The target was an RCK C-terminal domain-containing protein from Staphylococcaceae.

Target sequence: MEGQIIPGVGTKYSLTTANNDIVHVILHYNGKREIYITDEDEDVLANIGLNETEAREIALKLMDVNHDTMEKQAFERFSLLRKQMLVDWIKVSQLSPLKGINIEEAEHRVPNGVNIVGISRGSDIIAKPESTELIHEGDILLVIGYNEAVSEFEAVCRPEG

Starting minibinder sequence: PPRLSPEEFERQARGPLREFFGPEPVDSILRDGTPAERALLQAIYEVLLEYDEFRAIVRRFAR

The predicted pose of the binder on its target:
Amino acid sequence: MEGQIIPGVGTKYSLTTANNDIVHVILHYNGKREIYITDEDEDVLANIGLNETEAREIALKLMDVNHDTMEKQAFERFSLLRKQMLVDWIKVSQLSPLKGINIEEAEHRVPNGVNIVGISRGSDIIAKPESTELIHEGDILLVIGYNEAVSEFEAVCRPEG
Amino acid sequence: PPRLSPEEFERQARGPLREFFGPEPVDSILRDGTPAERALLQAIYEVLLEYDEFRAIVRRFAR
Repeated sequence: MEGQIIPGVGTKYSLTTANNDIVHVILHYNGKREIYITDEDEDVLANIGLNETEAREIALKLMDVNHDTMEKQAFERFSLLRKQMLVDWIKVSQLSPLKGINIEEAEHRVPNGVNIVGISRGSDIIAKPESTELIHEGDILLVIGYNEAVSEFEAVCRPEG
Repeated sequence: PPRLSPEEFERQARGPLREFFGPEPVDSILRDGTPAERALLQAIYEVLLEYDEFRAIVRRFAR
């Protein structure tokens, strides 16, 4: 989803759903959020304004469809530390070849490498994991690296897509 | 070089991190984060200094 700058207003993002409705999100410069939904004929189906707190709560619920555990509170706080191209949080799936290998090996699994700077595991955040720390299924890895390396690393973490 | 003390980190990094990620997530961690969570934010800052995009932000905050 690419942003479109709307001068004097903010940035607009649009996503076409599988049912051919379009969700539009406007991030206003003043911090307000606007969401409106159009169908494929561009008829507006809904329009709402949200403050920043409301938008955060909705975004976290949309992302966390079956991760309802109290141990995830620290991860929730960090989940918004995302920066396209450089910083992402990636879950290690059951099928990942990273299970049981150490941080150093994982960081070099893709060309040019990535930096694993944190692990969210249950209720714990492990900052600066030791190079010998072993990766577990279900770990959520904070990864820093250039876009191609991070994208390739995500495929290793979640090979089923 | 040697790692920054927590106080030096917060003074030096708050501006650049707030610009890079936005103020709310950064301020939430610095205000309410556990020592482990603040250590993670410091690790993020230190790794980001290896990247030209982030260094450019840091230079703007130096002057």

Every structure and effect here was predicted by computation, and none was confirmed by experiment.

## Variant 1: I29V

With I29V on the binder, predicted affinity increased over the starting design. In helix 2, Ile29 had touched target Arg77, Phe78 and Leu81, whereas the shorter valine kept only Phe78. The binder repositioned, bringing its Phe20, Tyr51 and Glu53 against target Met85, while Phe20 left target Lys83 and Leu86. The gain may have come from this reseating. The variant became the template for further edits.

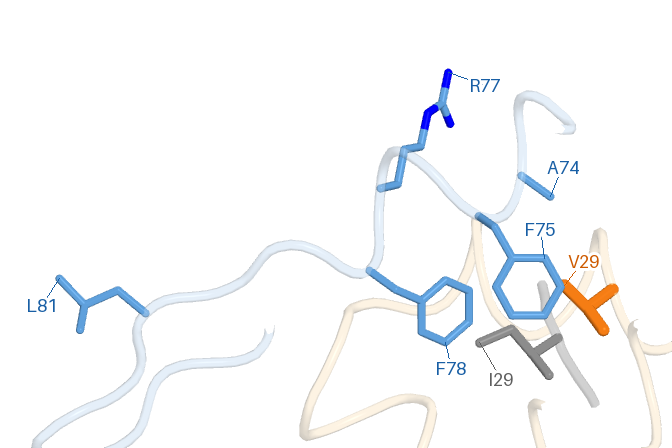
I29V near target Arg77, Phe78 and Leu81, with the old side chain gray, the new one orange and target residues blue. Here and below, any dashes link polar atoms that lie close in one sampled model; a bond that most other predictions lack is treated as absent in the text.

## Variant 2: E53Y

The binder was changed by E53Y, and modelled binding was impaired. In helix 4, tyrosine lay against target Met85 as glutamate had, and binder Phe20 gained target Val87. These contacts did not explain the decline.

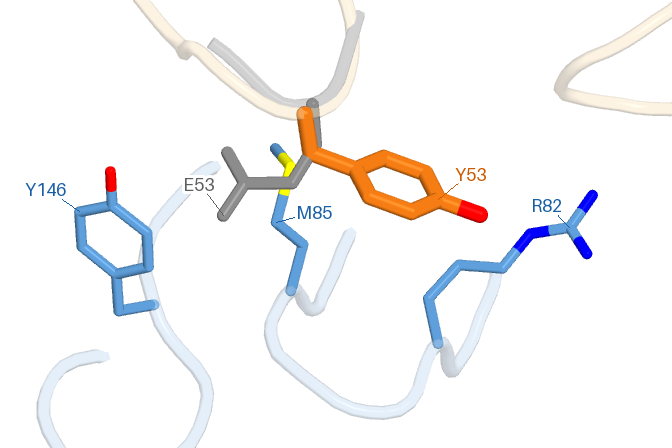
E53Y with target Arg82, Met85 and Tyr146.

## Variant 3: E19F

With E19F introduced, computed affinity fell. Glu19 in helix 1 had only grazed target Arg82, while phenylalanine met target Phe75 and Phe78. The binder shifted and its Phe20 lost target Met85, so the new aromatic contacts may have drawn it into a poorer position.

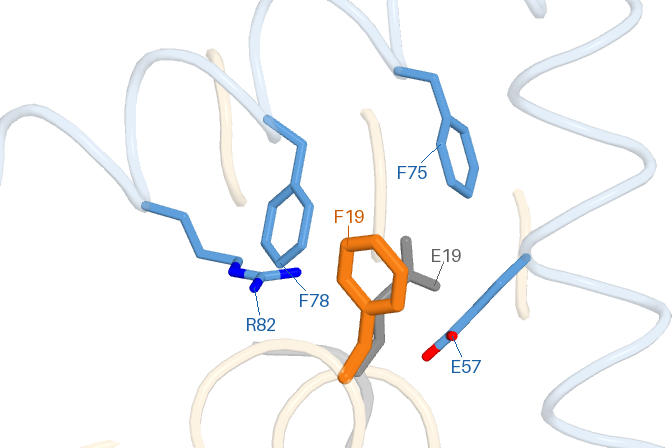
E19F, with the old binder overlaid on the new pose, near target Phe75, Phe78 and Arg82.

## Variant 4: A43P

The binder bearing A43P was predicted to stick better than the template. Like alanine, proline at this helix 3 site rested against target Lys128. Binder Val29 gained contact with target Arg77, binder Glu37 formed a salt bridge to that arginine, and binder Glu53 moved from target Met85 to Arg82. Proline's constrained backbone may have adjusted the helix to allow these contacts. A43P joined I29V in the template.

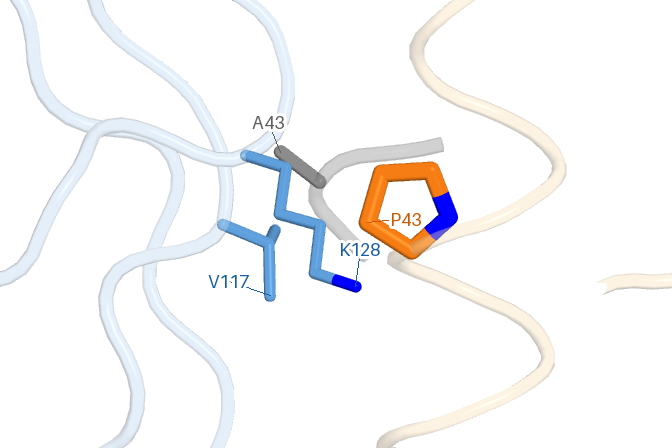
A43P beside target Val117 and Lys128.

## Variant 5: E37Y

For E37Y, predicted affinity decreased relative to the template. Helix 3 traded Glu37's salt bridge with target Arg77 for tyrosine packing against target Ile125. The binder moved, and its Ser28 and Val29 also lost Arg77, suggesting that the charge pair had helped hold this region in place.

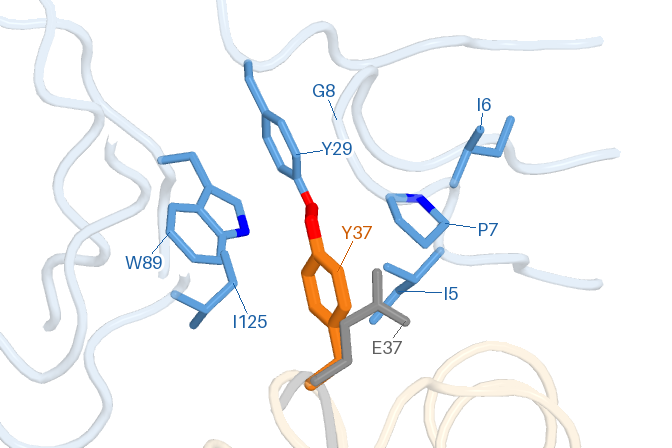
E37Y, with the old binder overlaid on the new pose, near target Tyr29, Trp89 and Ile125.

## Variant 6: A36R

Changing the binder by A36R impaired computed binding. Ala36 in helix 3 had touched target Ile125, and arginine instead formed a salt bridge with target Asp124. Binder Arg3 also came near target Lys128. That repulsion, or the added bulk, may have outweighed the new bridge.

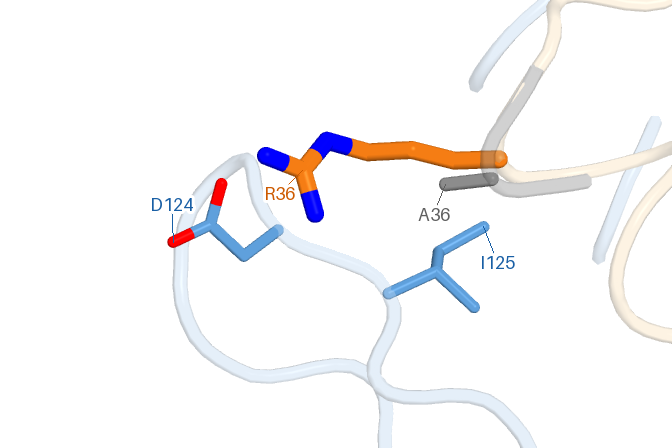
A36R with target Asp124 and Ile125.

## Variant 7: A36V

Once A36V was introduced, modelled affinity fell. Valine preserved alanine's contact with target Ile125, while binder Phe20 and Leu40 gained target Val87 and Phe78, respectively. The contacts offered no clear cause, though a larger, branched side chain may have fitted this helical site poorly.

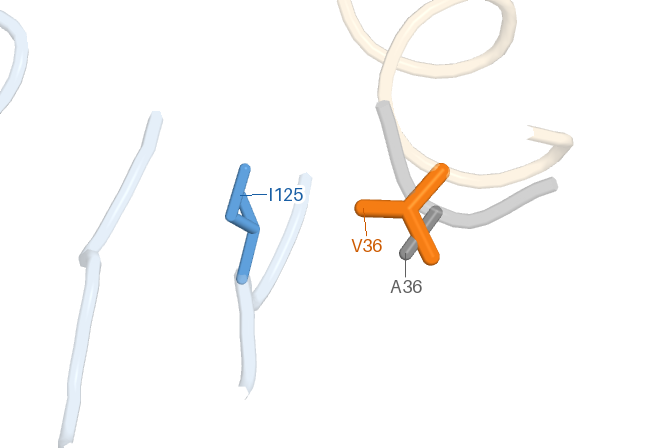
A36V beside target Ile125.

## Variant 8: E53P

The binder bearing E53P was expected to stick far worse than the template. Glu53 had packed against target Arg82 and formed a salt bridge with it, but the proline variant could not be placed reliably. Proline removed the charge and may also have distorted helix 4.

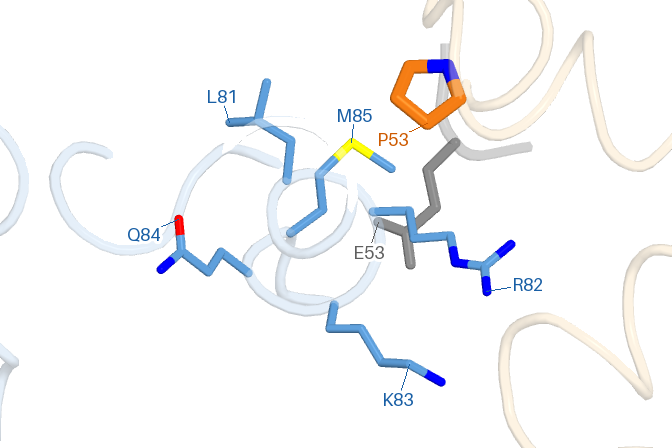
E53P with target Arg82, Lys83 and Met85.

## Variant 9: I44S

With I44S on the binder, predicted affinity decreased sharply. Ile44 in helix 3 had rested on target Phe78 and Leu142, and serine yielded no trustworthy pose. A small polar side chain probably could not cover this hydrophobic patch.

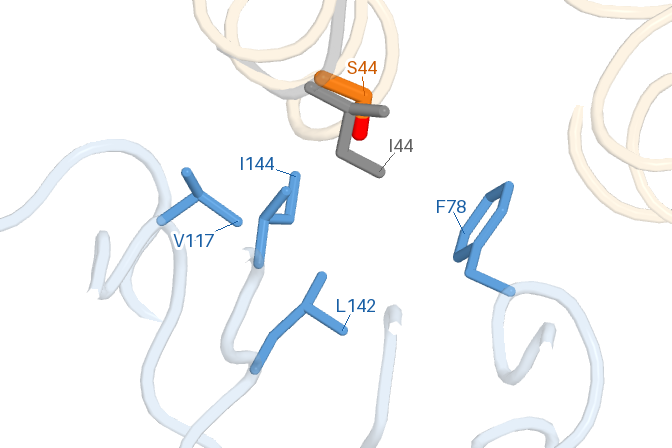
I44S, overlaid on the earlier design's pose, near target Phe78, Leu142 and Ile144.

## Variant 10: A36G

The binder was changed by A36G, and modelled binding was enhanced. Alanine's contact with target Ile125 dwindled to a faint touch with glycine, and no new contact explained the gain. Since arginine and valine had both fared worse than alanine, the site seemed to favor minimal bulk. The template now carried I29V/A36G/A43P.

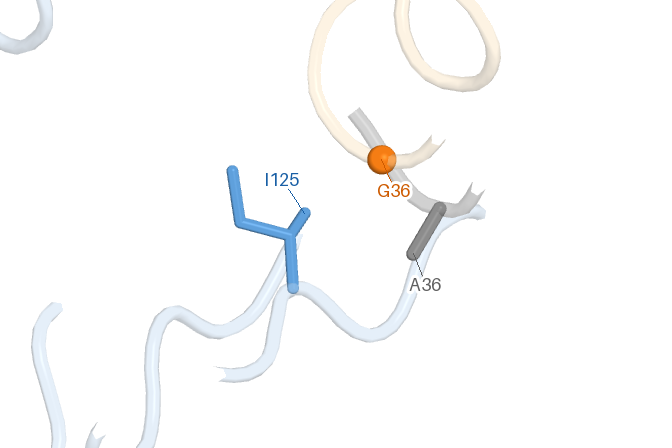
A36G beside target Ile125.

## Variant 11: E53P

With E53P introduced into the updated template, computed affinity fell steeply again. Proline lay against target Met85, and glutamate's salt bridge to target Arg82 was gone. As the binder shifted, its Phe20 lost target Leu80 and Arg82, and its Phe21 lost target Phe78. The disturbance thus appeared to reach helix 1.

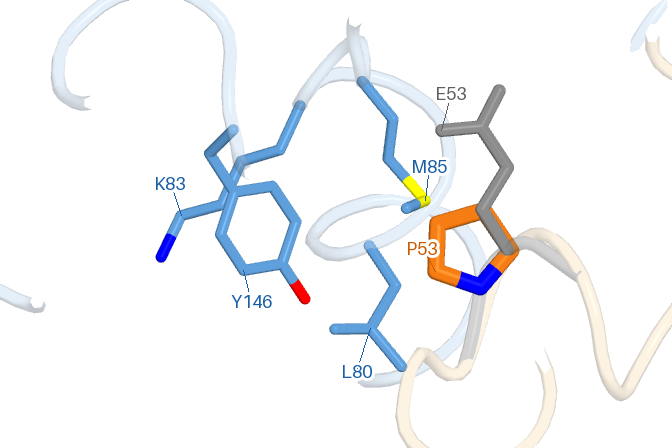
E53P, with the old binder overlaid on the new pose, near target Leu80, Lys83 and Met85.

## Variant 12: E53A

The binder bearing E53A was predicted to stick worse than the template. Alanine gave up the packing and salt bridge with target Arg82 and only brushed target Met85. Alanine suits helices, so its milder penalty suggested that proline had added a backbone cost to the lost charge pair.

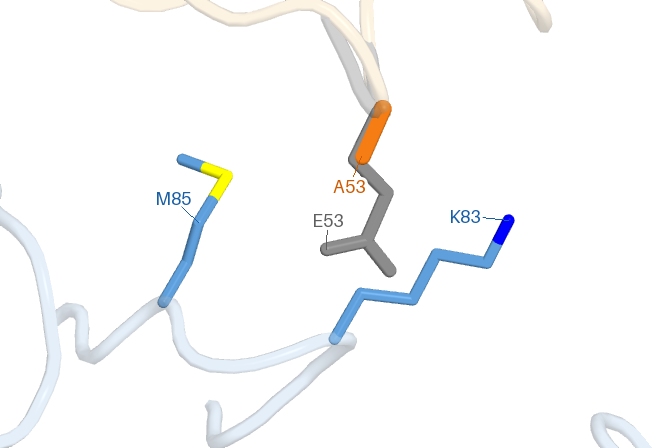
E53A, with the old binder overlaid on the new pose, near target Lys83 and Met85.

## Variant 13: L40E

For L40E, predicted affinity dropped far below the template's. Leu40 in helix 3 had nestled among target Phe78, Trp89, Ile125, Ala127 and Leu142. The variant's placement was uncertain, but burying a carboxylate in that nonpolar pocket would probably have been costly.

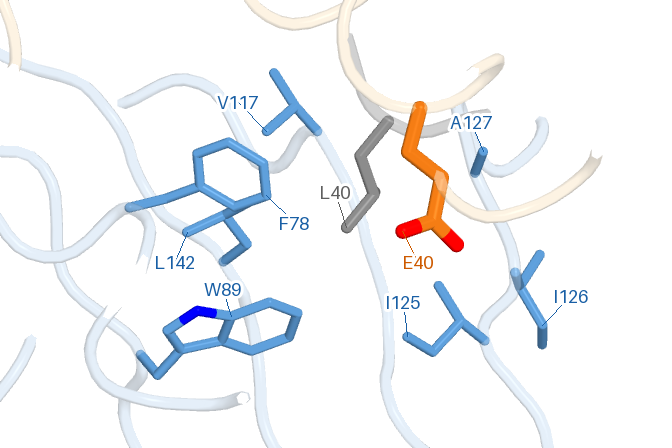
L40E, overlaid on the earlier design's pose, among target Phe78, Trp89, Ile125 and Leu142.

## Variant 14: Y51S

Changing the binder by Y51S severely impaired modelled binding. From the loop after helix 3, Tyr51 had covered target Met85, Ile144, Gly145 and Tyr146 and hydrogen-bonded to target Asn115. Serine retained only Met85, while binder Phe20 and Leu48 lost target Met85 and Ile144, respectively. A hydroxyl apparently achieved little without the ring's reach and surface.

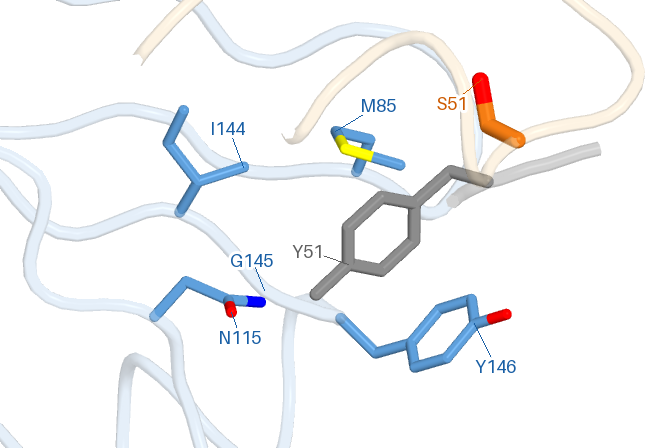
Y51S with target Met85, Asn115, Ile144 and Tyr146.

## Variant 15: V47S

With V47S introduced, computed affinity held roughly steady. Val47 in helix 3 had touched target Asn115, Val117 and Ile144. Serine kept only Asn115 but formed a hydrogen bond to it, as did binder Glu50. These bonds plausibly offset the lost packing. The template kept valine.

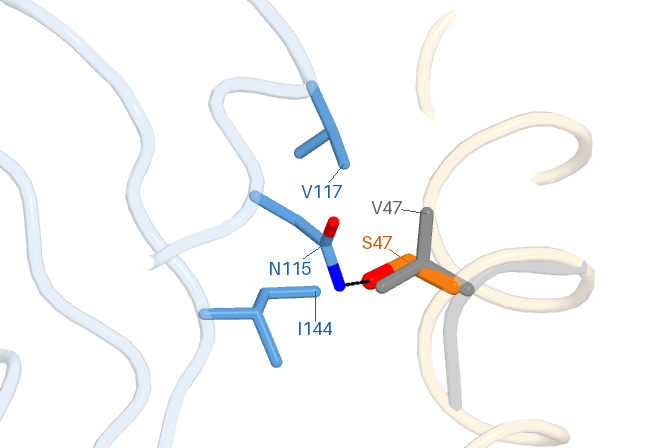
V47S with target Asn115, Val117 and Ile144.

## Variant 16: P43Y

The binder bearing P43Y was expected to stick far worse than the template. Tyrosine kept the contact with target Lys128 and added Val117. However, binder Val29 and Glu37 lost target Arg77, and binder Leu40 exchanged target Ile125 for Phe75 and Val117. The bulky ring may have disturbed the fit that proline had allowed.

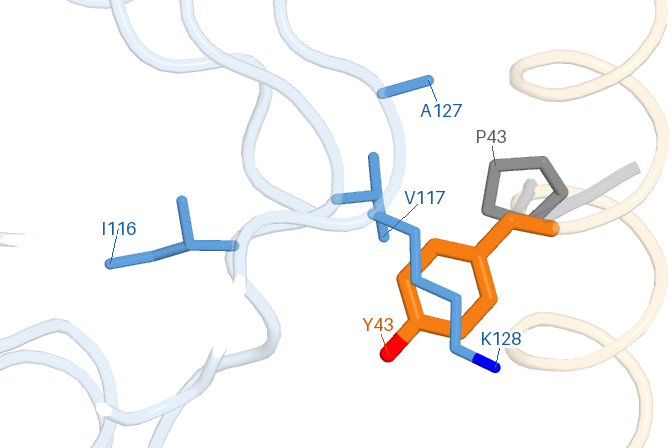
P43Y near target Val117, Ala127 and Lys128.

## Variant 17: L48I

With L48I on the binder, predicted affinity decreased. Isoleucine in helix 3 kept leucine's contact with target Ile144 and added Met85, but binder Tyr51 lost its hydrogen bond to target Asn115. Branching nearer the backbone may have nudged that tyrosine aside.

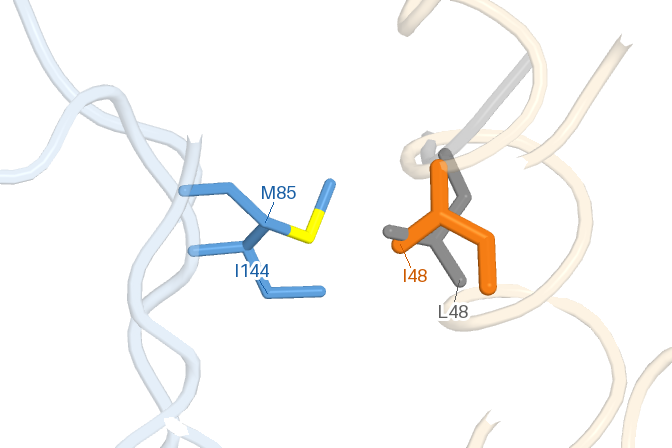
L48I beside target Met85 and Ile144.

## Variant 18: V29A

The binder was changed by V29A, with essentially no net effect on modelled binding. Alanine still touched target Arg77 but no longer reached Phe78, suggesting that this contact was dispensable here. Val29 stayed in the template.

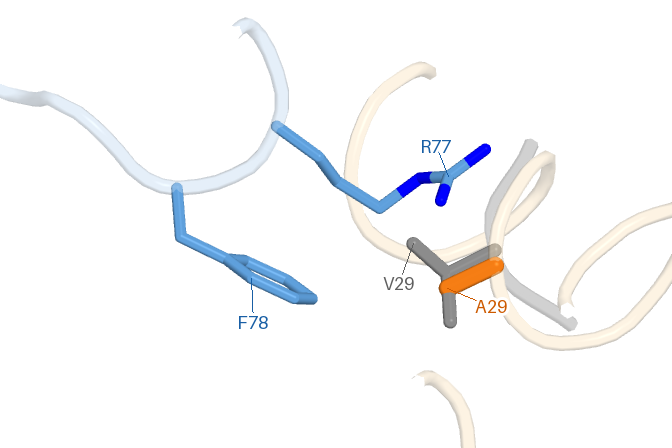
V29A with target Arg77 and Phe78.

## Final design and target preferences

The best design was I29V/A36G/A43P, predicted to bind far better than the starting design, with a confidently modelled interface.

Final sequence: PPRLSPEEFERQARGPLREFFGPEPVDSVLRDGTPGERALLQPIYEVLLEYDEFRAIVRRFAR

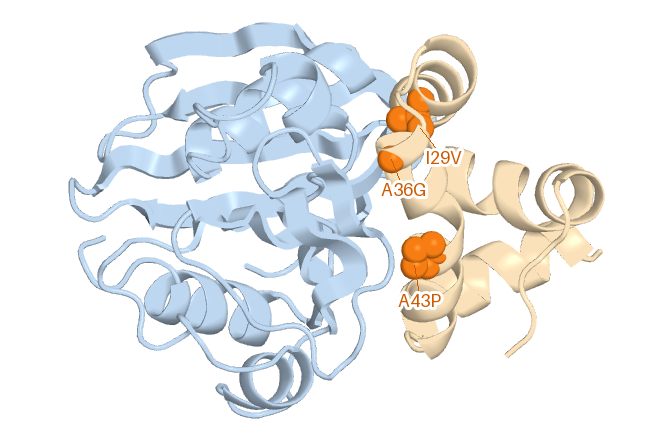
The final complex, with the target pale blue, the binder pale orange and side chains that differ from the start as orange spheres.

The predictions favored a hydrophobic face on binder helix 3, with Leu40 and Ile44 covering the patch around target Phe78 and Leu142, and leucine rather than isoleucine at position 48 against target Ile144. They also favored binder Tyr51, whose ring spanned target Met85 and Tyr146 while it hydrogen-bonded to target Asn115. Binder Phe20 and Phe21 packed around target Leu80, and binder Glu46 paired with target Lys128, though these positions were never edited.

Around that core, the predictions favored binder Glu37 and Glu53 opposite target Arg77 and Arg82, along with compact binder residues: valine or alanine at 29, glycine at 36 and proline at 43. Position 47 accepted valine or a hydrogen-bonding serine. The choices predicted to weaken binding, and so to avoid, were a negative charge at 40, a small polar residue at 44 or 51, bulk at 19, 36 or 43, and loss of the glutamate at 37 or 53, especially to proline at 53.